Mutating a nanobody against a polymer-forming cytoskeletal protein

The target was a polymer-forming cytoskeletal family protein, or possibly one domain of it: MSNNNEFLNITTNNVGEVKINGKSYFGRSVVVNGTSVTVDGNTVSGLEPNIKVEVLGSCESVNTTSGDVHIKEAAQQVKTMSGDVTCGNVFGNVSTMSGDVKCGDISGSVSTMSGDILNKG

The starting binder was a nanobody (VHH) of 117 residues: QVQLVESGGGLVQPGGSLRLSCAASRSISSLDGVGWYRQAPGKERESVASHTITKGIEYADSVKGRFTISRDNAKNTVYLQMNSLKPEDTAVYYCTTWDGGTFEMSWGQGTQVTVSS

Here is the predicted structure of the unmutated complex.
């Protein structure tokens, strides 16, 4: 059993610019776990306490336990425990336990326990 | 997928106590978050208590000092101890979990708590 849970896992639609805590990288996959931050499987830093990711394009999936995520364009799936997410339209589902989500229209289902969902729809 | 079953609700007089249980279908020791929320008819949902790796234990102001969230990893069960119950606590209570390995939120069907003289 692995106890190294991922705190954040983002897959973009296209290789492009992603910013992690203000530093720019190029890639499609951003993974943060208990030991490292990686882009396309390459470690770009060790453990960081407050992860903020900005994707300057659209995303296939956004998964965050605690890191905040800003997606400039659309997303397919958004899942957050306590991290805040902003993006454009969501073509799939949004689920949040306590993180806030600001987005455009949501085509799929919405599940929230206490997180606020602010969508233009 | 974590399946959750809430139990322990019922009818109780003001000032009474209840303990809610939430049985999980798998080990809860790997979960990044557990919590309880409630909804009364005609009212918005309200987060009651949570225990997450990001913020620790948090309570709604309306229940602070009266309710206690806890868990027993050996029994795969999350608890909500509710003391000094008031009619305003009447609601359906739901437990929630977050699995950090799969990024999945789960919640059950709820258990009714009614506080009435």
């Amino acid at each position: 059993m692995s106890n190294n849970n991922e705190f954040l896992n983002i897959t973009t639609n296209n290789v492009g610019e992603v910013k992690i805590n203000g530093k720019s990288y190029f890639g499609r996959s951003v993974v943060v776990n208990g030991t490292s931050v990686t882009v396309d499987g390459n470690t770009v830093s060790g453990l960081e306490p407050n992860i903020k990711v900005e994707v300057l394009g659209s995303c296939e999936s956004v998964n965050t336990t605690s890191g905040d995520v800003h997606i400039k364009e659309a997303a397919q799936q958004v899942k957050t425990m306590s991290g805040d997410v902003t993006c454009g339209n969501v073509f799939g589902n949004v689920s949040t336990m306590s993180g806030d989500v600001k987005c455009g229209d949501i085509s799929g289902s919405v599940s929230t326990m206490s997180g606020d969902i602010l969508n233009k729809g | 997928q974590v399946q959750l079953v809430e139990s322990g609700g019922g009818l109780v007089q003001p000032g009474g106590s209840l303990r809610l249980s939430c049985a999980a279908s798998r080990s809860i020791s790997s979960l990044d978050g557990v919590g309880w929320y409630r909804q009364a008819p005609g009212k918005e949902r309200e987060s009651v208590a949570s225990h997450t790796i990001t913020k620790g234990i948090e309570y709604a102001d309306s229940v602070k000092g009266r309710f206690t969230i806890s868990r027993d990893n050996a029994k795969n069960t999350v608890y909500l101890q509710m003391n000094s119950l008031k009619p305003e606590d009447t609601a359906v209570y739901y437990c929630t979990t977050w699995d950090g390995g799969t990024f999945e939120m789960s919640w059950g069907q709820g258990t009714q708590v009614t506080v009435s003289s």

The site spanned several target strands and the loops next to them. Residues are numbered sequentially along each chain, with no antibody numbering scheme. At the start, the binder's CDR3 reached across much of the site. Its F103 lay against the target's E6 to N9, N63, T64 and K79, its W98 against K79 to M81 and M97, and its M105 against T96, M97, S111 and M113. From CDR2, T52, I53 and T54 between them met the target's F7, S66, M81 and S82, while the framework residues Y37, R45 and W107 gathered around the target's M113.

All structures and the effects of every mutation were computed rather than measured. Each trial was made on the best design so far, called the template, and compared with it.

Trial 1. M105→I was predicted to bind more weakly than the template. In CDR3, methionine had reached the target's T96, M97, S111 and M113, whereas isoleucine met only S111 and T112. The pose shifted, and in CDR2 the binder's T52 left the target's M81 and its I53 left F7. Both side chains are hydrophobic, so the difference probably lay in shape: isoleucine is shorter and branches close to the backbone. The template kept M105.

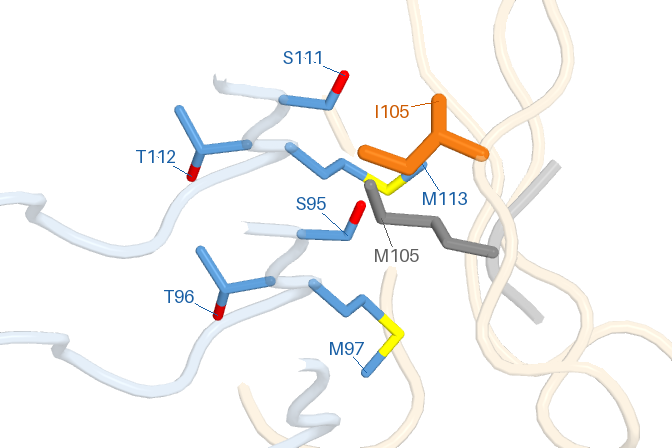
M105→I near the target's T96, M97, S111, T112 and M113, with the old side chain gray, the new one orange and target residues blue. These views use one predicted model apiece and draw its polar contacts as dashes; the text follows the consensus of the predictions, so the two can differ.

Trial 2. With G100→I, the binder's modelled hold on the target loosened. This CDR3 glycine had only grazed the target's N5, E6 and T65. Isoleucine packed against T65 and M81, but the pose moved, and the binder lost the contacts of Y37 with the target's M113 and of T52 with M81. A bulky hydrophobic group may have fitted here only by displacing the rest of the binder. The mutation was dropped.

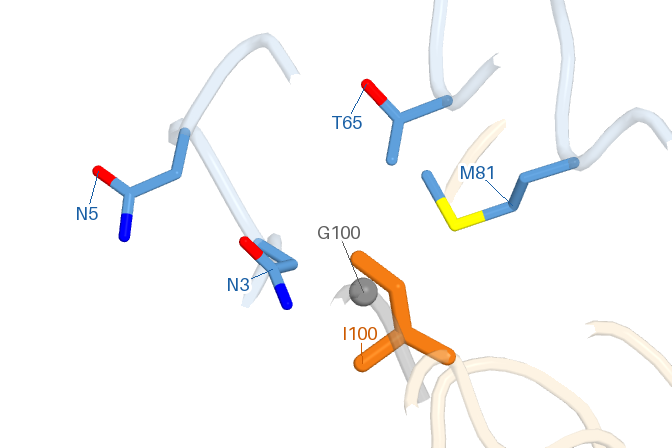
G100→I with the target's N3, N5, T65 and M81.

Trial 3. The F103→P variant's predicted engagement with the target faded sharply. Phenylalanine had given CDR3 a broad contact with the target's E6 to N9, N63, T64 and K79, and without it no reliable pose emerged. Proline has no large flat ring to cover that surface, and it also restricts the backbone, so either effect could have been responsible. F103 stayed.

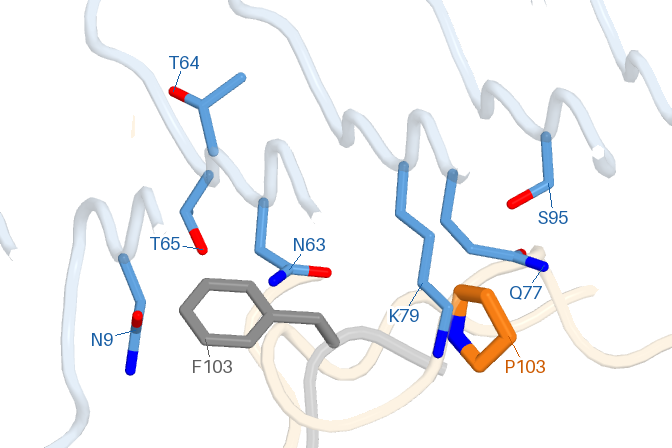
F103→P, with the variant laid onto the earlier design's pose, near the target's N9, N63, T64 and K79.

Trial 4. With D32→E in place, the binder underperformed the template in the prediction. The CDR1 aspartate had made a hydrogen bond to the target's N5. In a shifted pose, glutamate lay against the target's M1, M81 and M97 instead, and the binder's W98 lost contact with K79. The charge was unchanged, but the longer side chain had traded a polar partner for methionines, which are probably poor company for a carboxylate. The template was unchanged.

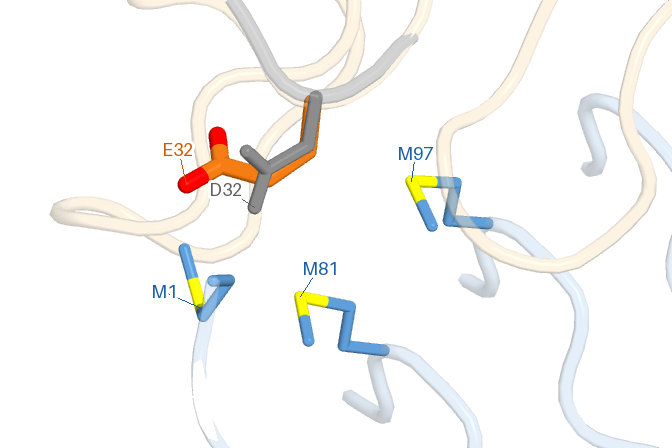
D32→E, with the old binder laid onto the new pose, beside the target's M1, M81 and M97.

Trial 5. G33→E/G35→Q/G100→R gave weaker predicted binding than the template. All three glycines had been at the margin of contact. In CDR1, E33 now rested on the target's M81 and Q35 on M97. In CDR3, R100 formed hydrogen bonds to N5 and the backbone of N4, and packed against F7. Meanwhile, the binder's T52 and I53 lost the target's M81 and F7. The added bulk may have crowded out existing contacts, although no single mutation could be blamed. None was kept.

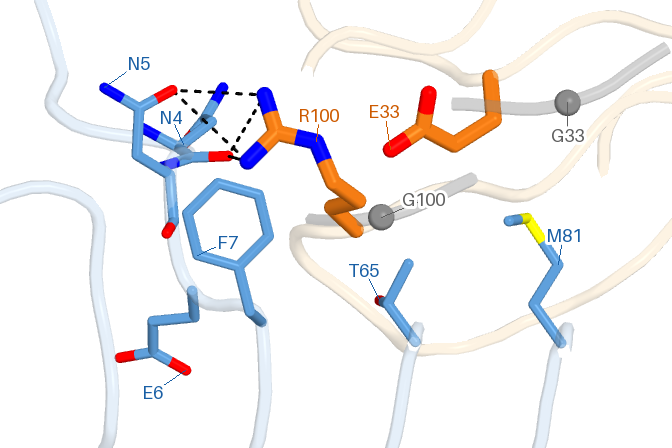
G100→R and G33→E with the target's N4, N5, F7 and M81.

Trial 6. With I53→D/T96→M/F103→Y, the computed hold on the target was essentially unchanged. In CDR2, aspartate gave up isoleucine's contact with the target's F7 and found no steady partner. In CDR3, M96 touched the target's M113 just as threonine had. Y103 kept most of phenylalanine's contacts, apart from K79, and added hydrogen bonds to E6 and the backbone of L8. Tyrosine thus seemed able to fill the aromatic role, though gains and losses among the mutations may have cancelled. The template was retained.

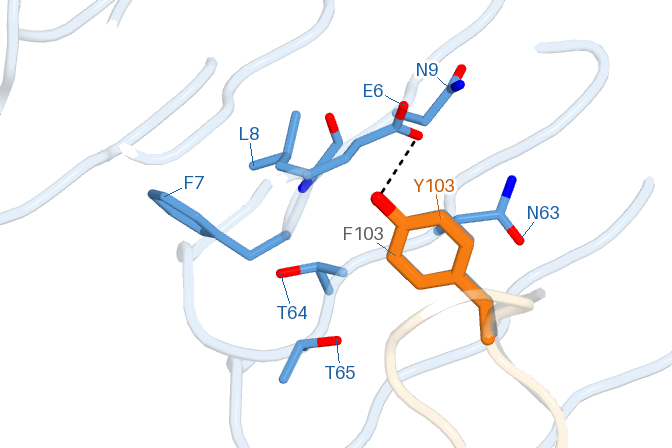
F103→Y among the target's E6, F7, L8, N9, N63 and T64.

Trial 7. The I53→T variant's predicted engagement remained about steady. Threonine lost the contact with the target's F7 and only brushed M81. Elsewhere, the framework residue S47 settled against the target's M113 and S114, while R45 lost its hydrogen bond to the backbone of T112. Together with the previous trial, this suggested that the binder depended little on a hydrophobic side chain at position 53. With nothing clearly gained, I53 stayed.

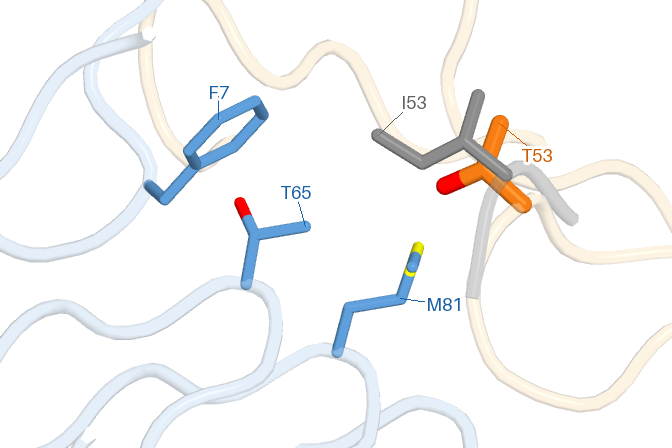
I53→T near the target's F7, T65 and M81.

Trial 8. With T52→Y in place, the binder fell far below the template in predicted binding. The small CDR2 threonine had sat against the target's M81, and the tyrosine variant could not be placed with confidence. There were therefore no new contacts to interpret, but a plausible inference is that the ring was too large for the space beside the target's loops. The template kept T52.

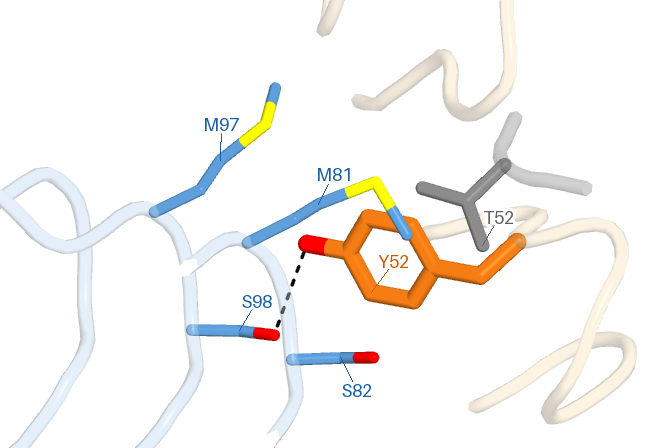
T52→Y with the target's M81, S82, M97 and S98.

Trial 9. G100→S was predicted to bind more strongly than the template. Where glycine had hardly made contact, serine packed against the target's F7 and formed a hydrogen bond to T65. The binder's W98 also gained packing on T65, though its E104 lost a salt bridge with the target's K79. Isoleucine alone and arginine in combination had both fared worse here, so the position seemed to have room for a small polar group and little more. This variant became the template.

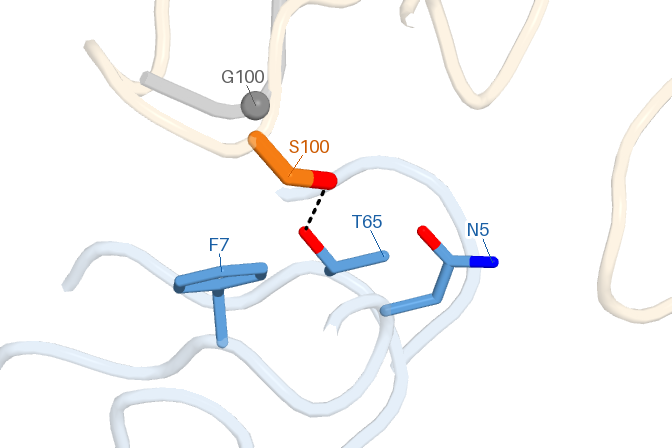
G100→S beside the target's N5, F7 and T65.

Trial 10. With S50→L/T54→I/F103→L, the modelled hold loosened greatly. In the template's CDR2, S50 had skimmed the target's M113, and T54 had packed on M81 and S82 with a hydrogen bond to the latter. F103 had covered the target's F7 to N9 and N63. The variant had no dependable pose. It had lost both a hydrogen-bonding hydroxyl and an aromatic ring while adding bulk at position 50, and these effects could not be separated. All three mutations were discarded.

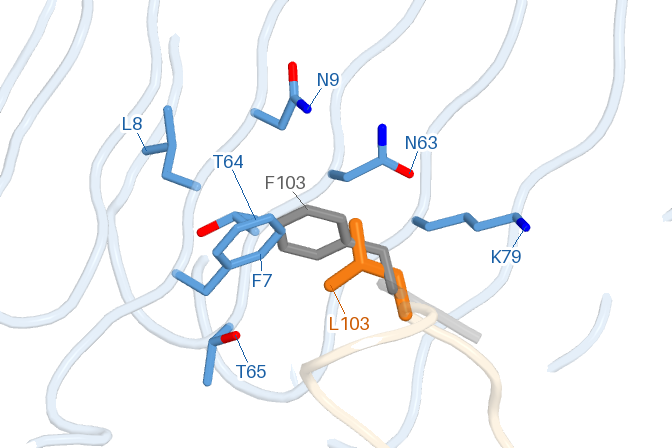
F103→L with the target's F7, L8, N9, N63 and K79.

Trial 11. The L31→S/D32→N/W98→F variant's predicted engagement intensified. In CDR1, leucine had lacked a steady partner, whereas S31 formed a hydrogen bond to the backbone of the target's N5 and packed on F7. Position 32, which had rested on the target's M81, now scarcely reached it. In CDR3, F98 kept tryptophan's contacts with T80, M81 and M97 but gave up T64, T65 and K79. The binder's K55 gained a hydrogen bond to the backbone of the target's S98, while S100 lost its bond to T65. This trial alone could not apportion the credit, and all three mutations entered the template.

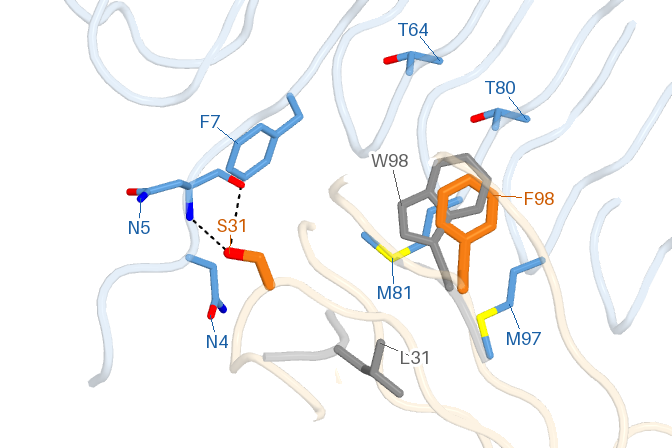
W98→F and L31→S with the target's N5, F7, T80, M81 and M97.

Trial 12. With S31→L in place, the binder was predicted to underperform the template by a wide margin. Restoring leucine removed the contacts with the target's N5 backbone and F7, and supplied no steady replacement. The bond from the binder's K55 to the target's S98 also disappeared. This single reversal showed that serine mattered in this template, probably because a small polar side chain could nestle against the target's N-terminal segment. S31 stayed.

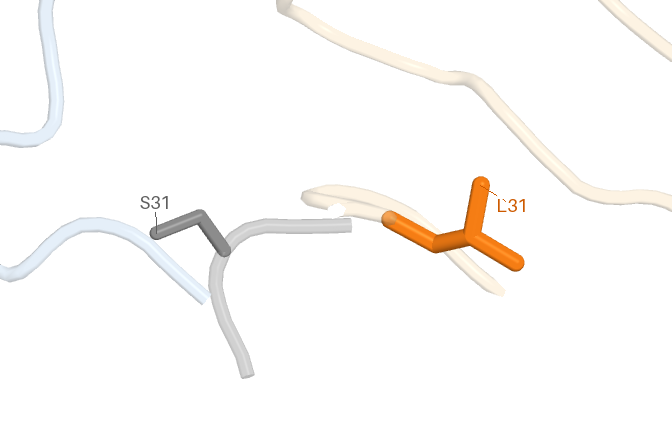
S31→L, with the old binder laid onto the new pose and no target residue close enough to be drawn.

Trial 13. T54→K gave stronger predicted binding than the template. Threonine had touched the target's S66 and formed a hydrogen bond to S82. Lysine kept both partners, bonding to S82 through its own backbone, and extended to form salt bridges with the target's D68 and D84. Next door, the binder's K55 gained a salt bridge with the target's D100. A long, positively charged side chain apparently suited this edge of the site by reaching acidic groups that threonine could not. K54 was carried into the template.

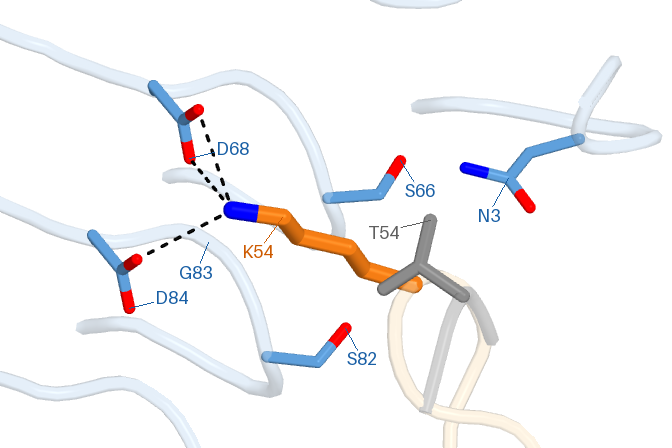
T54→K with the target's S66, D68, S82 and D84.

Trial 14. With F98→G, the computed hold on the target loosened markedly. The phenyl ring had packed against the target's T80, M81 and M97, and glycine made only glancing contact with the two methionines. The binder's T52 and I53 lost M81 as well. Methionine packs well against aromatic rings, so removing the ring probably emptied a central hydrophobic contact and unsettled CDR2 with it. The template kept F98.

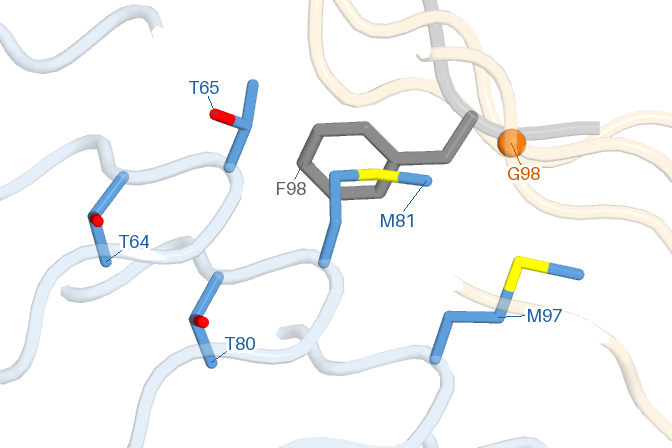
F98→G near the target's T80, M81 and M97.

Trial 15. The F98→W variant's engagement was predicted to fade substantially. Tryptophan retained the target's T80, M81 and M97 and added K79 and T96. However, the binder's K55 lost its bond to the backbone of the target's S98, and the binder's own T96 came away from M113. The contacts did not fully explain so large a drop, especially as earlier templates had carried tryptophan. The bigger ring may have kept other parts of this binder from seating closely. F98 was again retained.

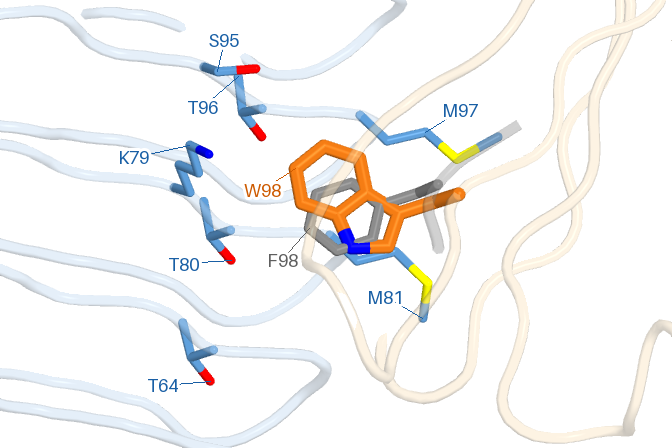
F98→W among the target's K79, T80, M81, T96 and M97.

Trial 16. With M105→N in place, the binder trailed the template in predicted binding. Methionine had lain on the target's T96 and M97, whereas the shorter, polar asparagine only just reached S95. The binder's F98 also lost contact with the target's M97. Since isoleucine had failed to improve this position too, it seemed to call for length and flexibility as well as hydrophobicity. M105 stayed.

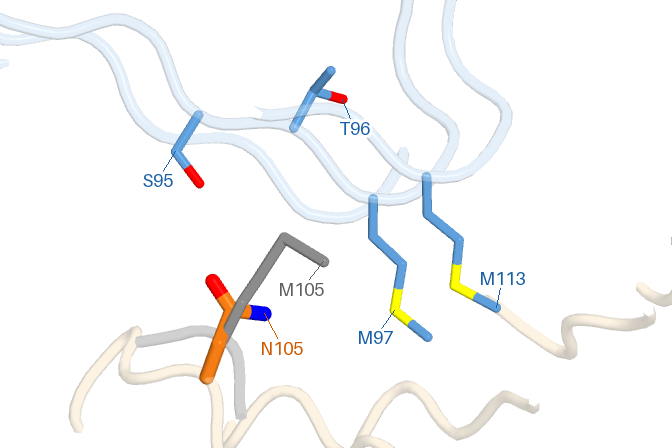
M105→N with the target's S95, T96, M97 and M113.

Trial 17. S31→L/K54→D/F103→H was predicted to bind far more weakly than the template. S31 had made only light contact in this template, and leucine made none that held steady. D54 still touched the target's S66 but lost S82 and both salt bridges, bringing a negative charge to the neighbourhood of D68 and D84. H103 kept the target's F7, N63 and T64 but lost L8, N9, T65 and K79. Each change was a plausible liability, and S31→L had already been costly alone, but their shares here were unknown. None was kept.

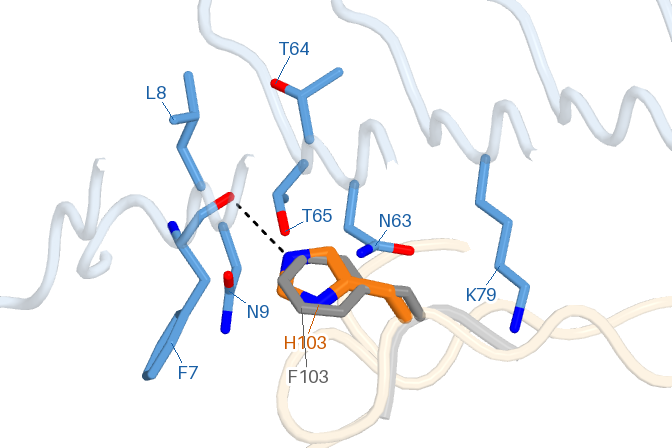
F103→H with the target's F7, L8, N9, N63, T64, T65 and K79.

The best design overall came from trial 13 and carried L31→S/D32→N/T54→K/W98→F/G100→S. Its interface was modelled with confidence, and it was predicted to bind far better than the starting nanobody.

Its sequence was: QVQLVESGGGLVQPGGSLRLSCAASRSISSSNGVGWYRQAPGKERESVASHTIKKGIEYADSVKGRFTISRDNAKNTVYLQMNSLKPEDTAVYYCTTFDSGTFEMSWGQGTQVTVSS

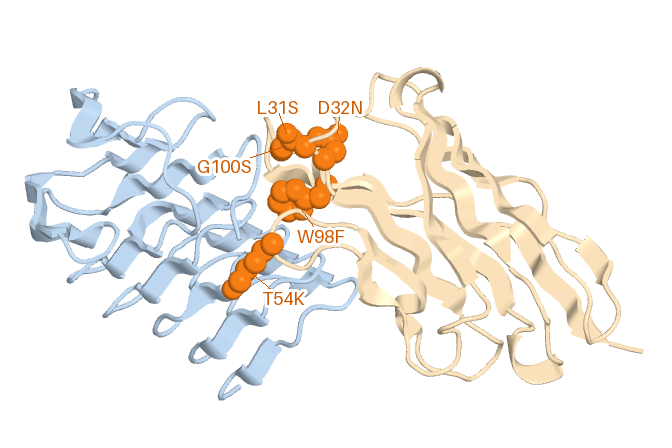
The whole final complex, with the target pale blue, the binder pale orange and the side chains that differ from the start shown as orange spheres.

Taken together, the predictions favored a hydrophobic centre supplied by CDR3. They preferred phenylalanine at binder position 98, against the target's T80, M81 and M97, and a long, flexible methionine at 105, against the target's T96 and M97. At 103 they favored a broad aromatic ring over the target's F7 to N9 and N63 to T65, with tyrosine a possible alternative to phenylalanine. At the edge of the site, they favored lysine at 54 facing the target's D68 and D84, accompanied by K55 facing D100. Small polar side chains suited the remaining key positions: serine at 31 and 100 near the target's F7, and threonine at 52 beside M81. Position 53 appeared tolerant, and N32 was never tested alone. The framework contacts around the target's M113 were not directly mutated at R45, S47 or W107, so their importance remained open.

The predictions argued against bulky side chains at binder positions 31, 52 and 100, glutamate at 32, glycine or tryptophan at 98 in the final setting, proline at 103, and shorter side chains at 105. Aspartate at 54 and leucine or histidine at 103 also looked unpromising, though they were tried only in combinations. Extra contacts at a mutated residue were no guarantee of better predicted binding, since they often came with losses elsewhere in the interface.